Target, a DUF4879 domain-containing protein from Pseudomonas: MQLKKRIFAALAVTSLFAAGAAYAGPPVQITVKNLGTADAKYSVIGNNEALTNSSATPKPKDSIAPNQAFTFVVTGPLSPDLTNAFVRYAIGGKTCVFRTAFVKTIAPGGLGGTITYIPKWTKDATASGGASCNATITSANLSNYSWNVEFTIK

Starting design, an 88-residue minibinder: NNDDDDDDAERIRRFFARIIRGLRRILERHQRKVAAGESSPARYRRIEATAIKAQDAIMAFLQNSDSIELLKDLLEILRELEELLRQV

Predicted structure:
Amino acid sequence: MQLKKRIFAALAVTSLFAAGAAYAGPPVQITVKNLGTADAKYSVIGNNEALTNSSATPKPKDSIAPNQAFTFVVTGPLSPDLTNAFVRYAIGGKTCVFRTAFVKTIAPGGLGGTITYIPKWTKDATASGGASCNATITSANLSNYSWNVEFTIK
Amino acid sequence: NNDDDDDDAERIRRFFARIIRGLRRILERHQRKVAAGESSPARYRRIEATAIKAQDAIMAFLQNSDSIELLKDLLEILRELEELLRQV
């Protein structure tokens, strides 16, 4: 509750940021590989995973068998300058929370010329319960900013 | 009603999208002020550095979501930016 109130107050104060046209952000192709010995189960716990799930095509597979993989695409619905995804898989008590994002950032040194952007892609994998979790950006397109990421759980 | 579980993640991302677009417009406007002699290259670089800090804070939040401290950091950076823009 406190965080919601602070966010809304901040939105009211930031009138310098006039609304622009909203277009979808670049898509990310996500491949989840189960490197473990039991089924990896998909779950949606918080709003970040819920937004990812609603933006995914196809929906993330509920269960990935050992040595199998599943691929889906997430598109950011709100801006061409940002796409991100939060994906949670678990093998029993071993849990991986995976994250990836694209943000279009301003390149320094633009004085006297056109302001240009540097694309930035991030990845993260947070392990709990003894899981082994990895995230790898396998490719990124510098023209349309789409990217591919591989998430592994063991 | 079930508004307690509303789209906080979506609202935060809309806020970030507005910041990212707005920072470009702010720099473009100030670039014109420098060209018109109404500001200096040094002042432009301070505004630019602060804008880049705001973008870095957005990236940090996306890697560590639910961190109220990272969101507080972003808000302080935006306040700093507003102050720089208000100075003549």
């Amino acid at each position: 509750m406190q965080l919601k109130k602070r966010i809304f107050a901040a939105l009211a104060v930031t009138s310098l940021f006039a609304a622009g046209a909203a277009y979808a952000g670049p898509p990310v192709q996500i491949t989840v590989k189960n490197l473990g010995t039991a089924d990896a189960k998909y779950s949606v716990i918080g709003n970040n995973e819920a937004l990812t799930n609603s933006s995914a095509t196809p929906k993330p597979k509920d269960s990935i068998a050992p040595n199998q993989a599943f691929t889906f695409v997430v598109t950011g619905p709100l801006s061409p300058d940002l796409t991100n995804a939060f994906v949670r898989y678990a093998i029993g008590g071993k849990t991986c929370v995976f994250r990836t994002a694209f943000v279009k950032t301003i390149a320094p040194g633009g004085l006297g010329g056109t302001i240009t952007y540097i694309p930035k892609w991030t990845k993260d994998a947070t392990a709990s319960g003894g899981a082994s979790c990895n995230a790898t950006i396998t490719s990124a397109n510098l023209s349309n900013y789409s990217w591919n990421v591989e998430f592994t759980i063991k | 009603n079930n508004d307690d579980d509303d789209d906080d993640a979506e609202r935060i991302r809309r806020f970030f999208a507005r910041i990212i677009r707005g920072l470009r417009r702010i720099l473009e406007r100030h670039q014109r002020k420098v060209a018109a002699g109404e500001s200096s290259p040094a002042r432009y670089r301070r505004i630019e550095a602060t804008a880049i800090k705001a973008q870095d804070a957005i990236m940090a939040f996306l890697q560590n979501s639910d961190s109220i401290e990272l969101l507080k950091d972003l808000l302080e950076i935006l306040r700093e930016l507003e102050e720089l823009l208000r100075q003549v």

The binder has three helices. The first two reach a strand-and-loop surface of the target, including L82 and N84, the stretch from A101 to I106, and the glycine-rich loop around L111. Helices 1 and 3 also meet the target's N-terminal region, from L3 to A19. Every structure and binding outcome here is a computational prediction, not a measurement.

## Threonine and alanine

What do V34T and L62A do to the starting design? The candidate ranks far lower. Originally, binder V34 in helix 1 rests on target L111, and binder L62 in helix 2 lies against target N84 and A101. Making one more polar and the other shorter plausibly weakens both patches, but the model finds no reliable placement for the variant.

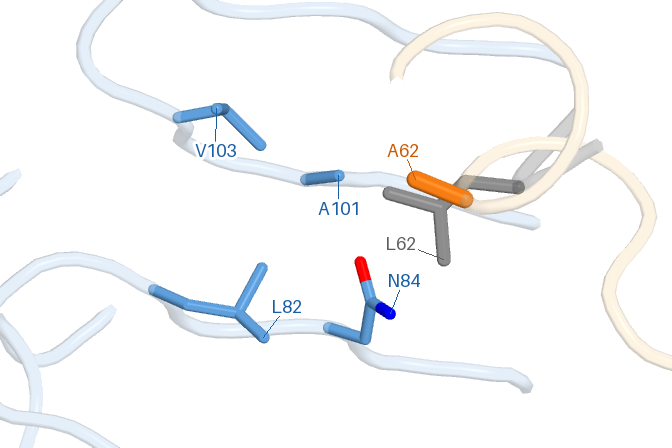
L62A near target L82, N84, A101 and V103, with the old side chain gray, the new one orange and target residues blue. Each close-up shows one of several predicted models, with close polar atoms joined by dashes; the text counts only contacts that most of the models share.

## Acidic side chains

How about D4E with L62D? This pair is predicted to be very harmful, and the binding mode becomes uncertain. Binder D4 has a backbone hydrogen bond to target K4, which glutamate could in principle keep. Suspicion falls on position 62, where both alanine and aspartate give up leucine's nonpolar bulk, though neither is tested alone.

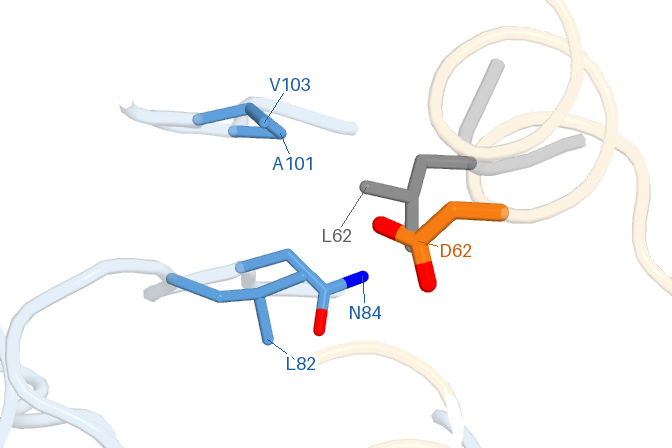
L62D, laid onto the earlier design's pose, near target L82, N84, A101 and V103.

## The binder's N-terminal end

Does the model favor D4R, D8P and F15E? It considers this candidate much less likely to bind. The binder's hydrogen bond from position 4 and salt bridge from D8, both to target K4, disappear. Glutamate at 15 also loses the contact that phenylalanine makes with target L11. Removing negative charge near a lysine while adding it near a leucine looks like a poor match.

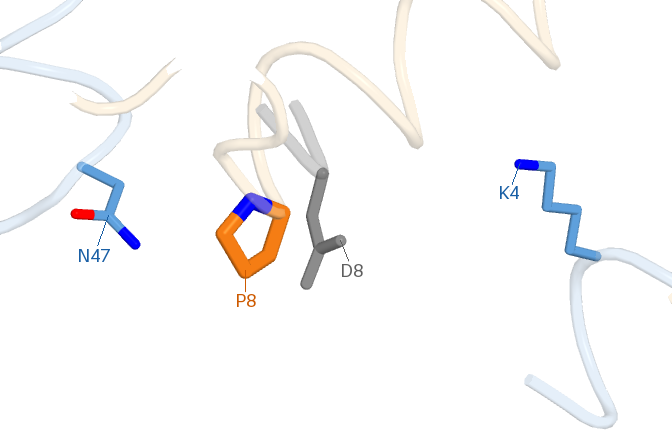
D8P beside target K4 and N47.

## Methionines in helix 1

What follows from R14M, R24M and L71V? The design ranks much lower. Binder M14 keeps the arginine's contact with target L78. M24 stays on target Y117 but trades I115 for D81 and K104, while V71 in helix 3 moves from target I7 to L3. These exchanges do not clearly explain so large a drop.

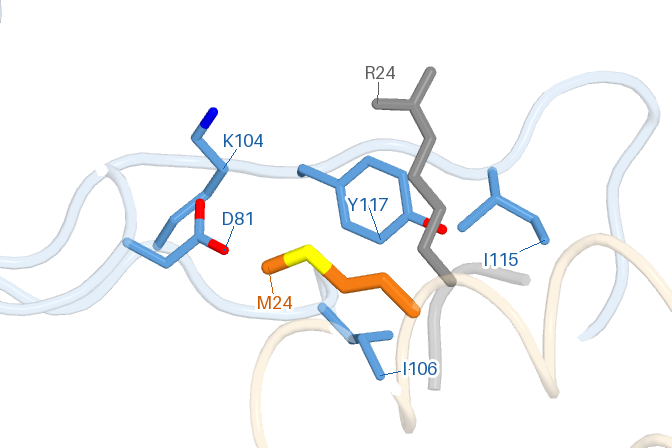
R24M among target D81, K104, I106, I115 and Y117.

## Nonpolar replacements

And R14M alongside R21L and I52V? Binding becomes far less likely, by the model, with no dependable pose. In the starting design, binder R14 lies on target L78, R21 only grazes target G20, A21 and D81, and I52 meets target P108. Losing soluble surface charge or shortening the side chain at 52 could each contribute.

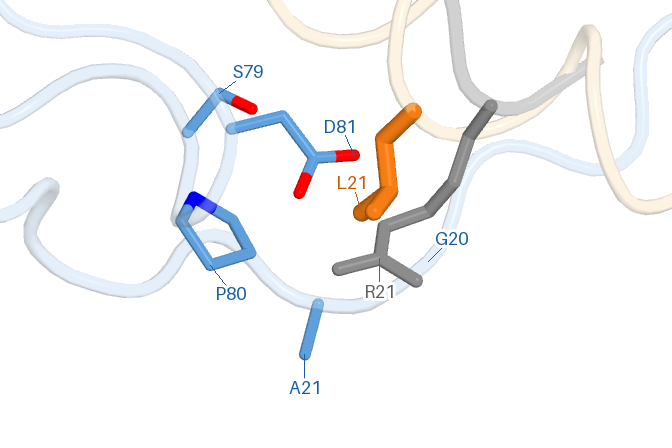
R21L near target G20, A21, S79, P80 and D81.

## Lysine, phenylalanine and glutamine

Where do R14K, L71F and L85Q land? They rank far below the starting design, and the model cannot settle on a placement. Lysine keeps the charge of binder R14, phenylalanine enlarges the side chain facing target I7, and glutamine makes a marginal contact with target L16 polar. Any of these might matter, as might disturbed packing within the binder.

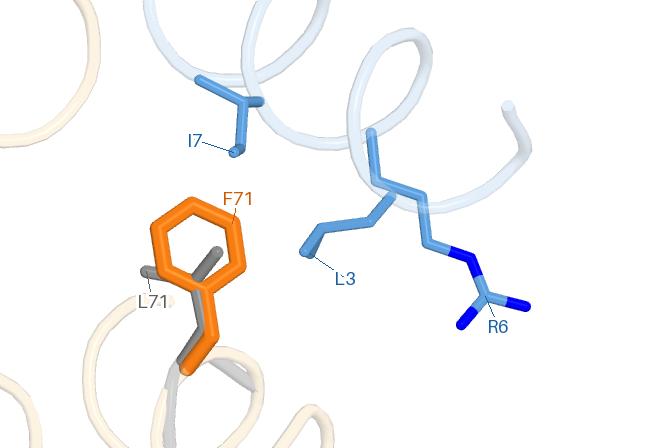
L71F, laid onto the earlier design's pose, near target L3, R6 and I7.

## A ring in each of two helices

What happens with R24Y and L78P? The prediction is strongly harmful, and no trustworthy complex emerges. Beforehand, binder R24 lies along target I115 and Y117, and binder L78 touches target F17. Proline lacks the backbone NH that a helix needs, so damage to helix 3 is a reasonable guess, although the tyrosine cannot be cleared.

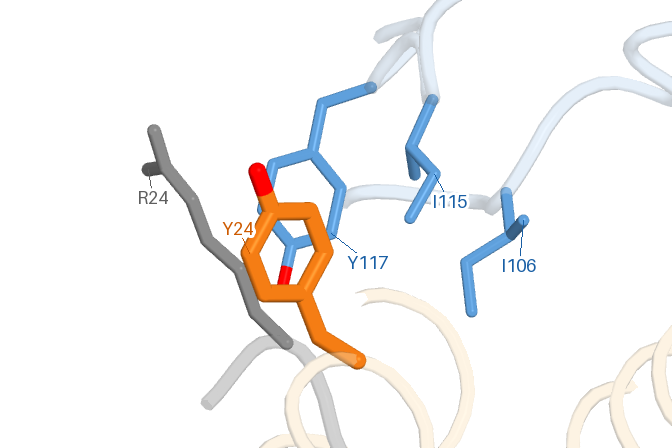
R24Y beside target I106, I115 and Y117.

## Replacing glutamines

How do Q31N and Q63M fare? This candidate ranks higher and becomes the best design so far. Binder Q31 hydrogen-bonds to the backbone of target G110 and G113. The shorter N31 adds G112 and shifts its packing from target I115 to L111. Glycines leave their backbone accessible, which suits a small amide.

At the end of helix 2, binder Q63 rests on target T122. The flexible M63 spreads across target R99 to A101 and T122 to D124, with a backbone hydrogen bond to R99. Either substitution could account for the gain, and both are carried forward.

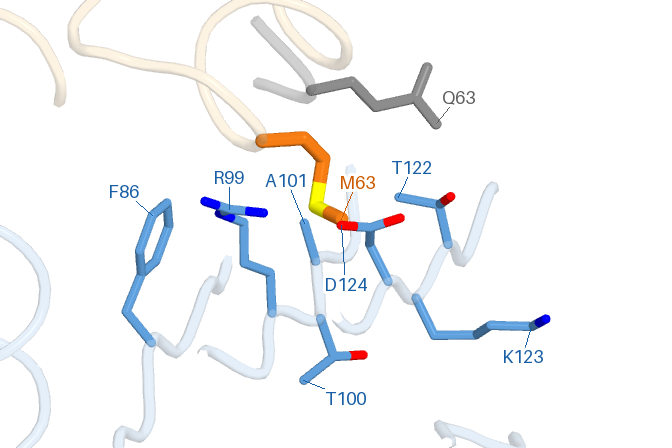
Q63M among target F86, R99, T100, A101, T122, K123 and D124.

## Arginines along helix 1

What comes of R13L and R21P? Together they are predicted to be helpful, and both join the best design so far. Binder R13 hydrogen-bonds to target N48 and N84 and touches L51, L78 and L82, whereas L13 keeps only L78. Binder P21, like the arginine before it, hardly reaches the target.

Elsewhere, binder R24 gains a hydrogen bond to the backbone of target I115. Still, the contacts offer little explanation, especially as proline usually strains a helix.

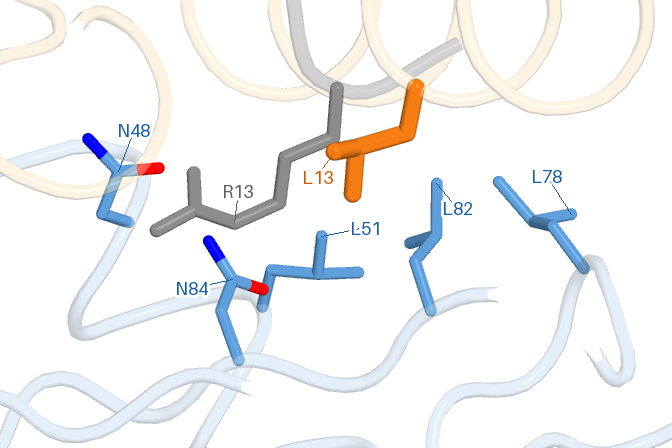
R13L near target N48, L51, L78, L82 and N84.

## Leucine and serine

Do R24L and M63S make a difference? The pair is predicted to be harmless but no better, so it is not kept. Binder L24 still lies on target I115 and Y117, without the hydrogen bond. S63 only brushes target R99, T122 and D124. Unless the effects cancel, neither the charge at 24 nor methionine's broad contact at 63 appears essential.

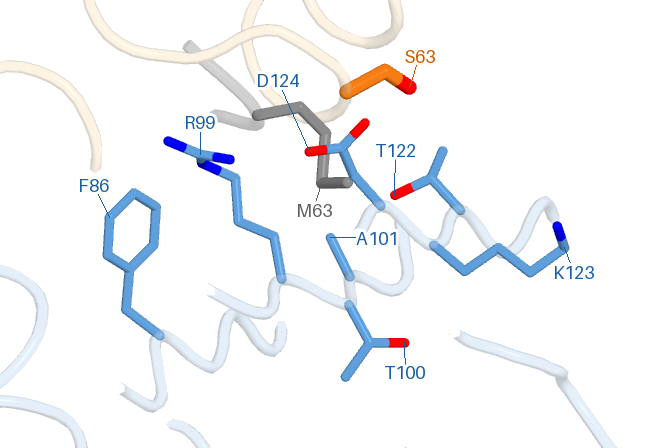
M63S among target F86, R99, T100, A101, T122, K123 and D124.

## A substitution in every helix

What is the effect of I26Q, Q55N and L75M? The candidate ranks far lower, and its pose shifts. Binder position 26 loses its contact with target F17, and position 75 its contact with target A10. N55 hydrogen-bonds to target T105, where Q55 bonds to the backbone of I106. The lost nonpolar contacts may be costly, but this candidate cannot separate the causes.

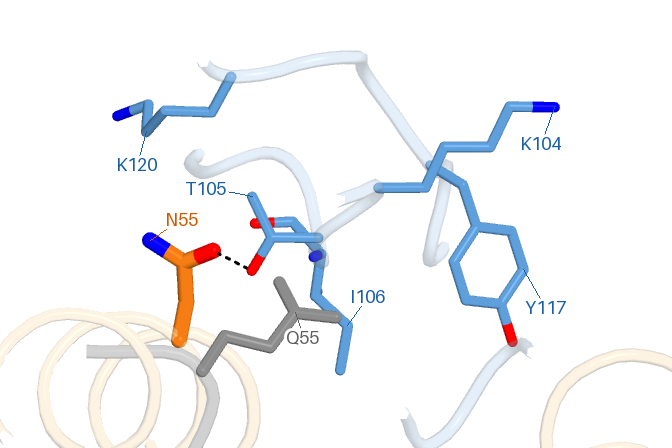
Q55N near target K104, T105, I106, Y117 and K120.

## The middle of helix 1

How does the model judge F16L with L27N? It finds binding much less likely and repositions the binder. Binder F16 only skims target L82, and L16 makes no lasting contact. Binder L27 sits against target I106 and I115, while N27 gives up I106 and hydrogen-bonds to the backbone of I115. A polar amide is probably a poor replacement for leucine between these isoleucines.

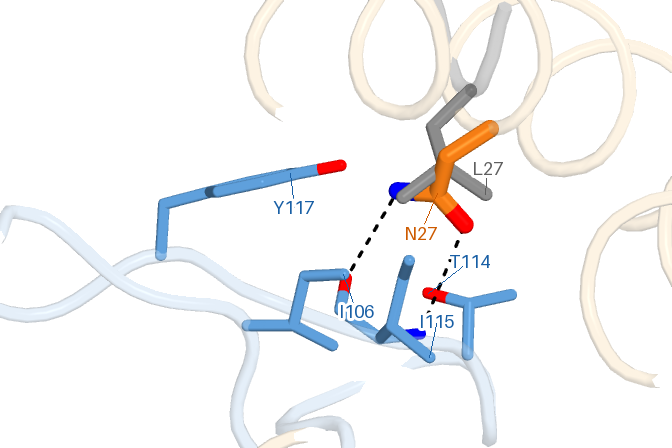
L27N beside target I106, T114, I115 and Y117.

## The N-terminal loop and helix 2

What about Q55N combined with D6M and M59A? The design ranks higher, and all three substitutions enter the best design so far. Binder M6 settles on target A50 and L51, where aspartate barely reaches N47 and A50. Binder A59 keeps only target K120 from methionine's wide footprint, which also covers A101 to V103 and T122.

Binder N55 now hydrogen-bonds to the backbone of both target K104 and I106. Trimming 55 and 59 may let helix 2 sit closer to this strand. Given its earlier showing, Q55N seems to depend on the substitutions around it.

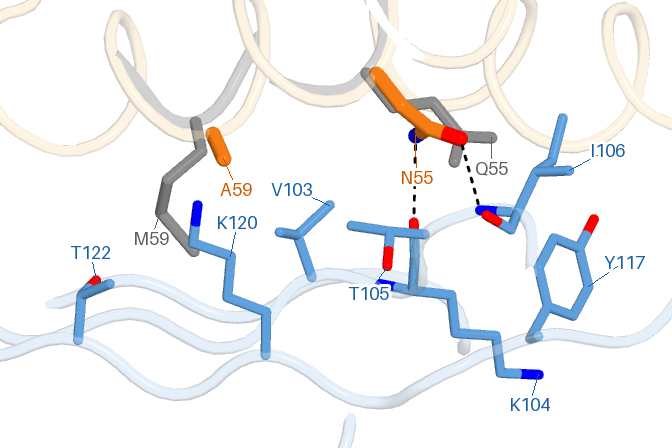
Q55N and M59A near target V103, K104, T105, I106, Y117, K120 and T122.

## Phenylalanine and methionine

Where do N31F and L71M leave the design? It ranks much lower. Binder F31 touches target L111, G112 and G113, but its ring cannot replace asparagine's hydrogen bonds to the loop backbone. Nearby, binder V34 loses target L111. M71 gives up only a faint contact with target I7, so position 31 is the likelier cause.

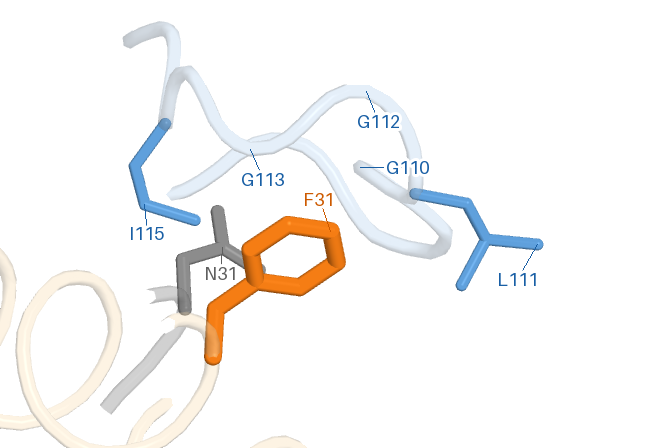
N31F against target G110, L111, G112, G113 and I115.

## Neighboring isoleucines

What do I19V and I20T bring? They are predicted to be harmful, though less severely than the earlier losses. Binder V19 keeps its contact with target F17. T20 stays on target Y117, leaves D81 and hydrogen-bonds to the backbone of K104, while binder N55 loses its own bond to K104. The new bond may simply displace an old one, at the cost of nonpolar bulk.

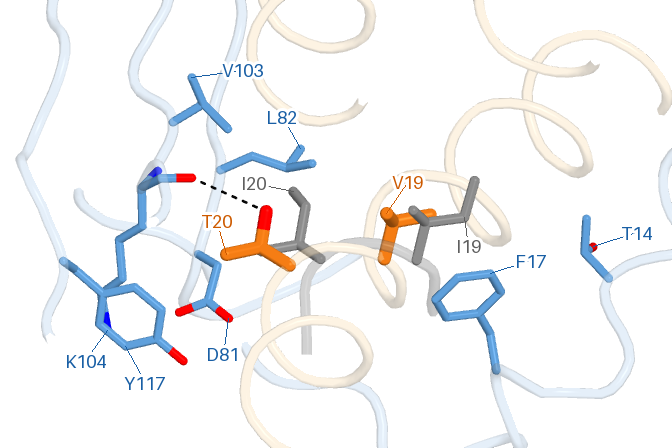
I20T and I19V near target T14, F17, D81, L82, V103, K104 and Y117.

## Charged residues at 25 and 48

How do R25L and E48N compare with the best design so far? By the model, this candidate is far less likely to bind. Binder R25 scarcely touches target A18, and L25 has no stable contact. Binder E48 rests on target P108 and hydrogen-bonds to the backbone of G109 and G110, whereas N48 only brushes P108 and G109. Glutamate's reach and charge probably suit the loop's backbone NH groups better.

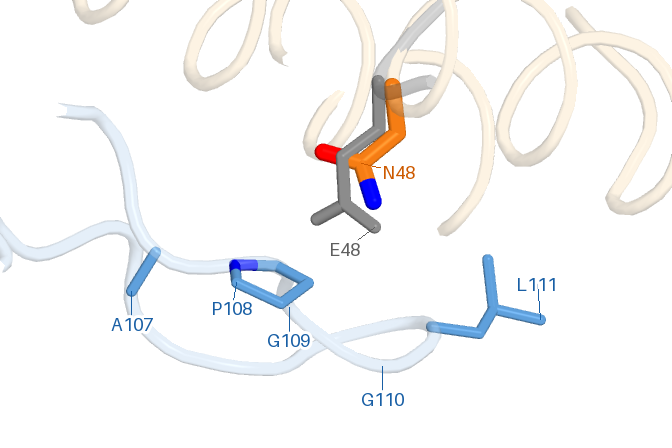
E48N beside target A107, P108, G109, G110 and L111.

## Positions 29, 61 and 65

What results from R29E, F61L and S65P? The candidate ranks higher, and all three are kept. Binder positions 29 and 61 have no consistent target contact before or after. In the loop following helix 2, binder P65 trades serine's hydrogen bond to target N48 for packing against N48 and F86, and binder D66 takes over the bond. Proline may steady this turn, though the other substitutions could help through the binder's own fold.

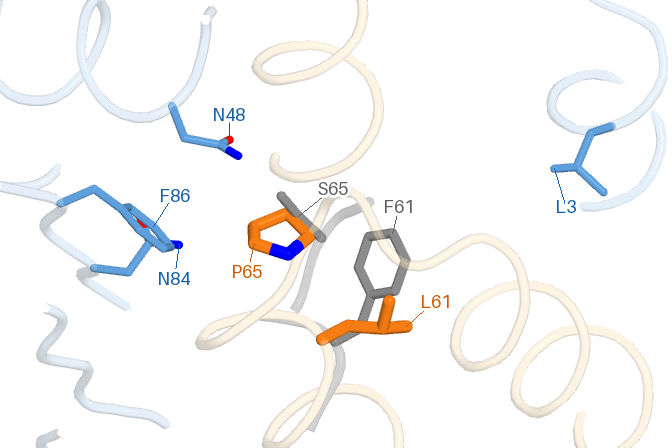
S65P and F61L near target L3, N48, N84 and F86.

## Tyrosines in and out

What do L13Y, R25Y and Y44D do together? They are predicted to be very harmful, and the pose moves. Binder Y13 extends beyond target L78 to L51, G76, P77 and L82, while Y25 loses arginine's faint touch on target F17. Binder D44 barely reaches target L111, where tyrosine covers both G110 and L111. Losing that cover, or crowding at 13, could explain the drop.

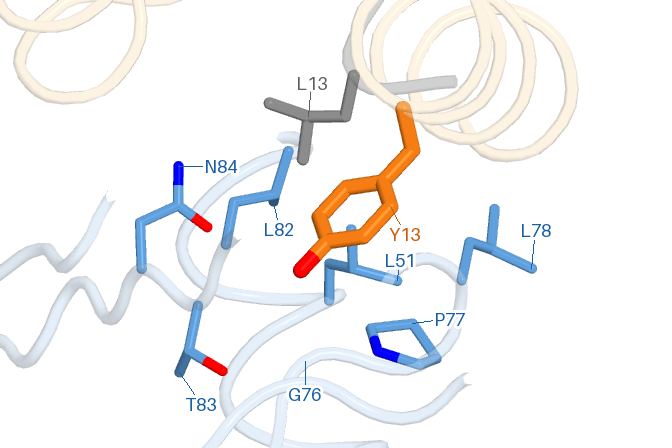
L13Y among target L51, G76, P77, L78, L82, T83 and N84.

## The resulting design

The best design overall: NNDDDMDDAERILRFFARIIPGLRRILEEHNRKVAAGESSPARYRRIEATAIKANDAIAALLMNPDSIELLKDLLEILRELEELLRQV

It carries D6M, R13L, R21P, R29E, Q31N, Q55N, M59A, F61L, Q63M and S65P. It ranks far above the start, and its predicted interface is confident.

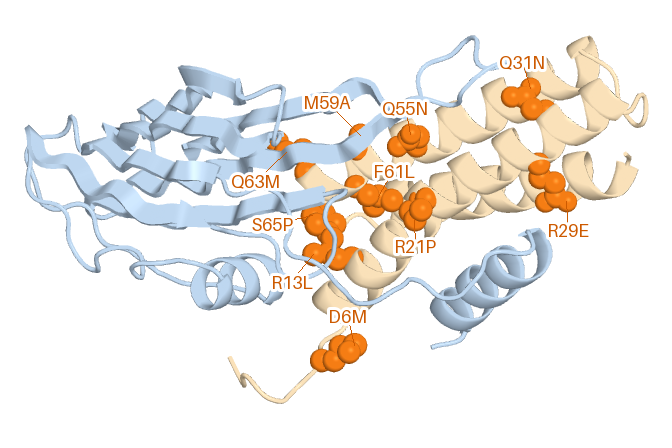
The final complex, with the target pale blue, the binder pale orange and side chains that differ from the start as orange spheres.

## What this target wants

Because substitutions come in groups, these preferences are inferences. The predictions favor polar side chains that reach exposed target backbone: binder N31 and E48 at the G109 to G113 loop, and N55, in a suitable setting, at K104 and I106.

Around those bonds, they favor nonpolar cover. Binder L27 meets target I106 and I115, V34 and Y44 meet L111, I20 meets Y117, and L62 meets L82 and V103. At the target's N-terminal helix, the favored designs keep binder D8 against K4 and F15 against L11. Proline fits at binder position 65, while 24 and 63 appear to allow some variation.

The predictions argue against shrinking binder L62, putting polar side chains at 20, 27 or 62, or replacing the ring at 44 with aspartate. They also disfavor giving up the loop hydrogen bonds from 31 or 48, even in a candidate that adds contacts elsewhere.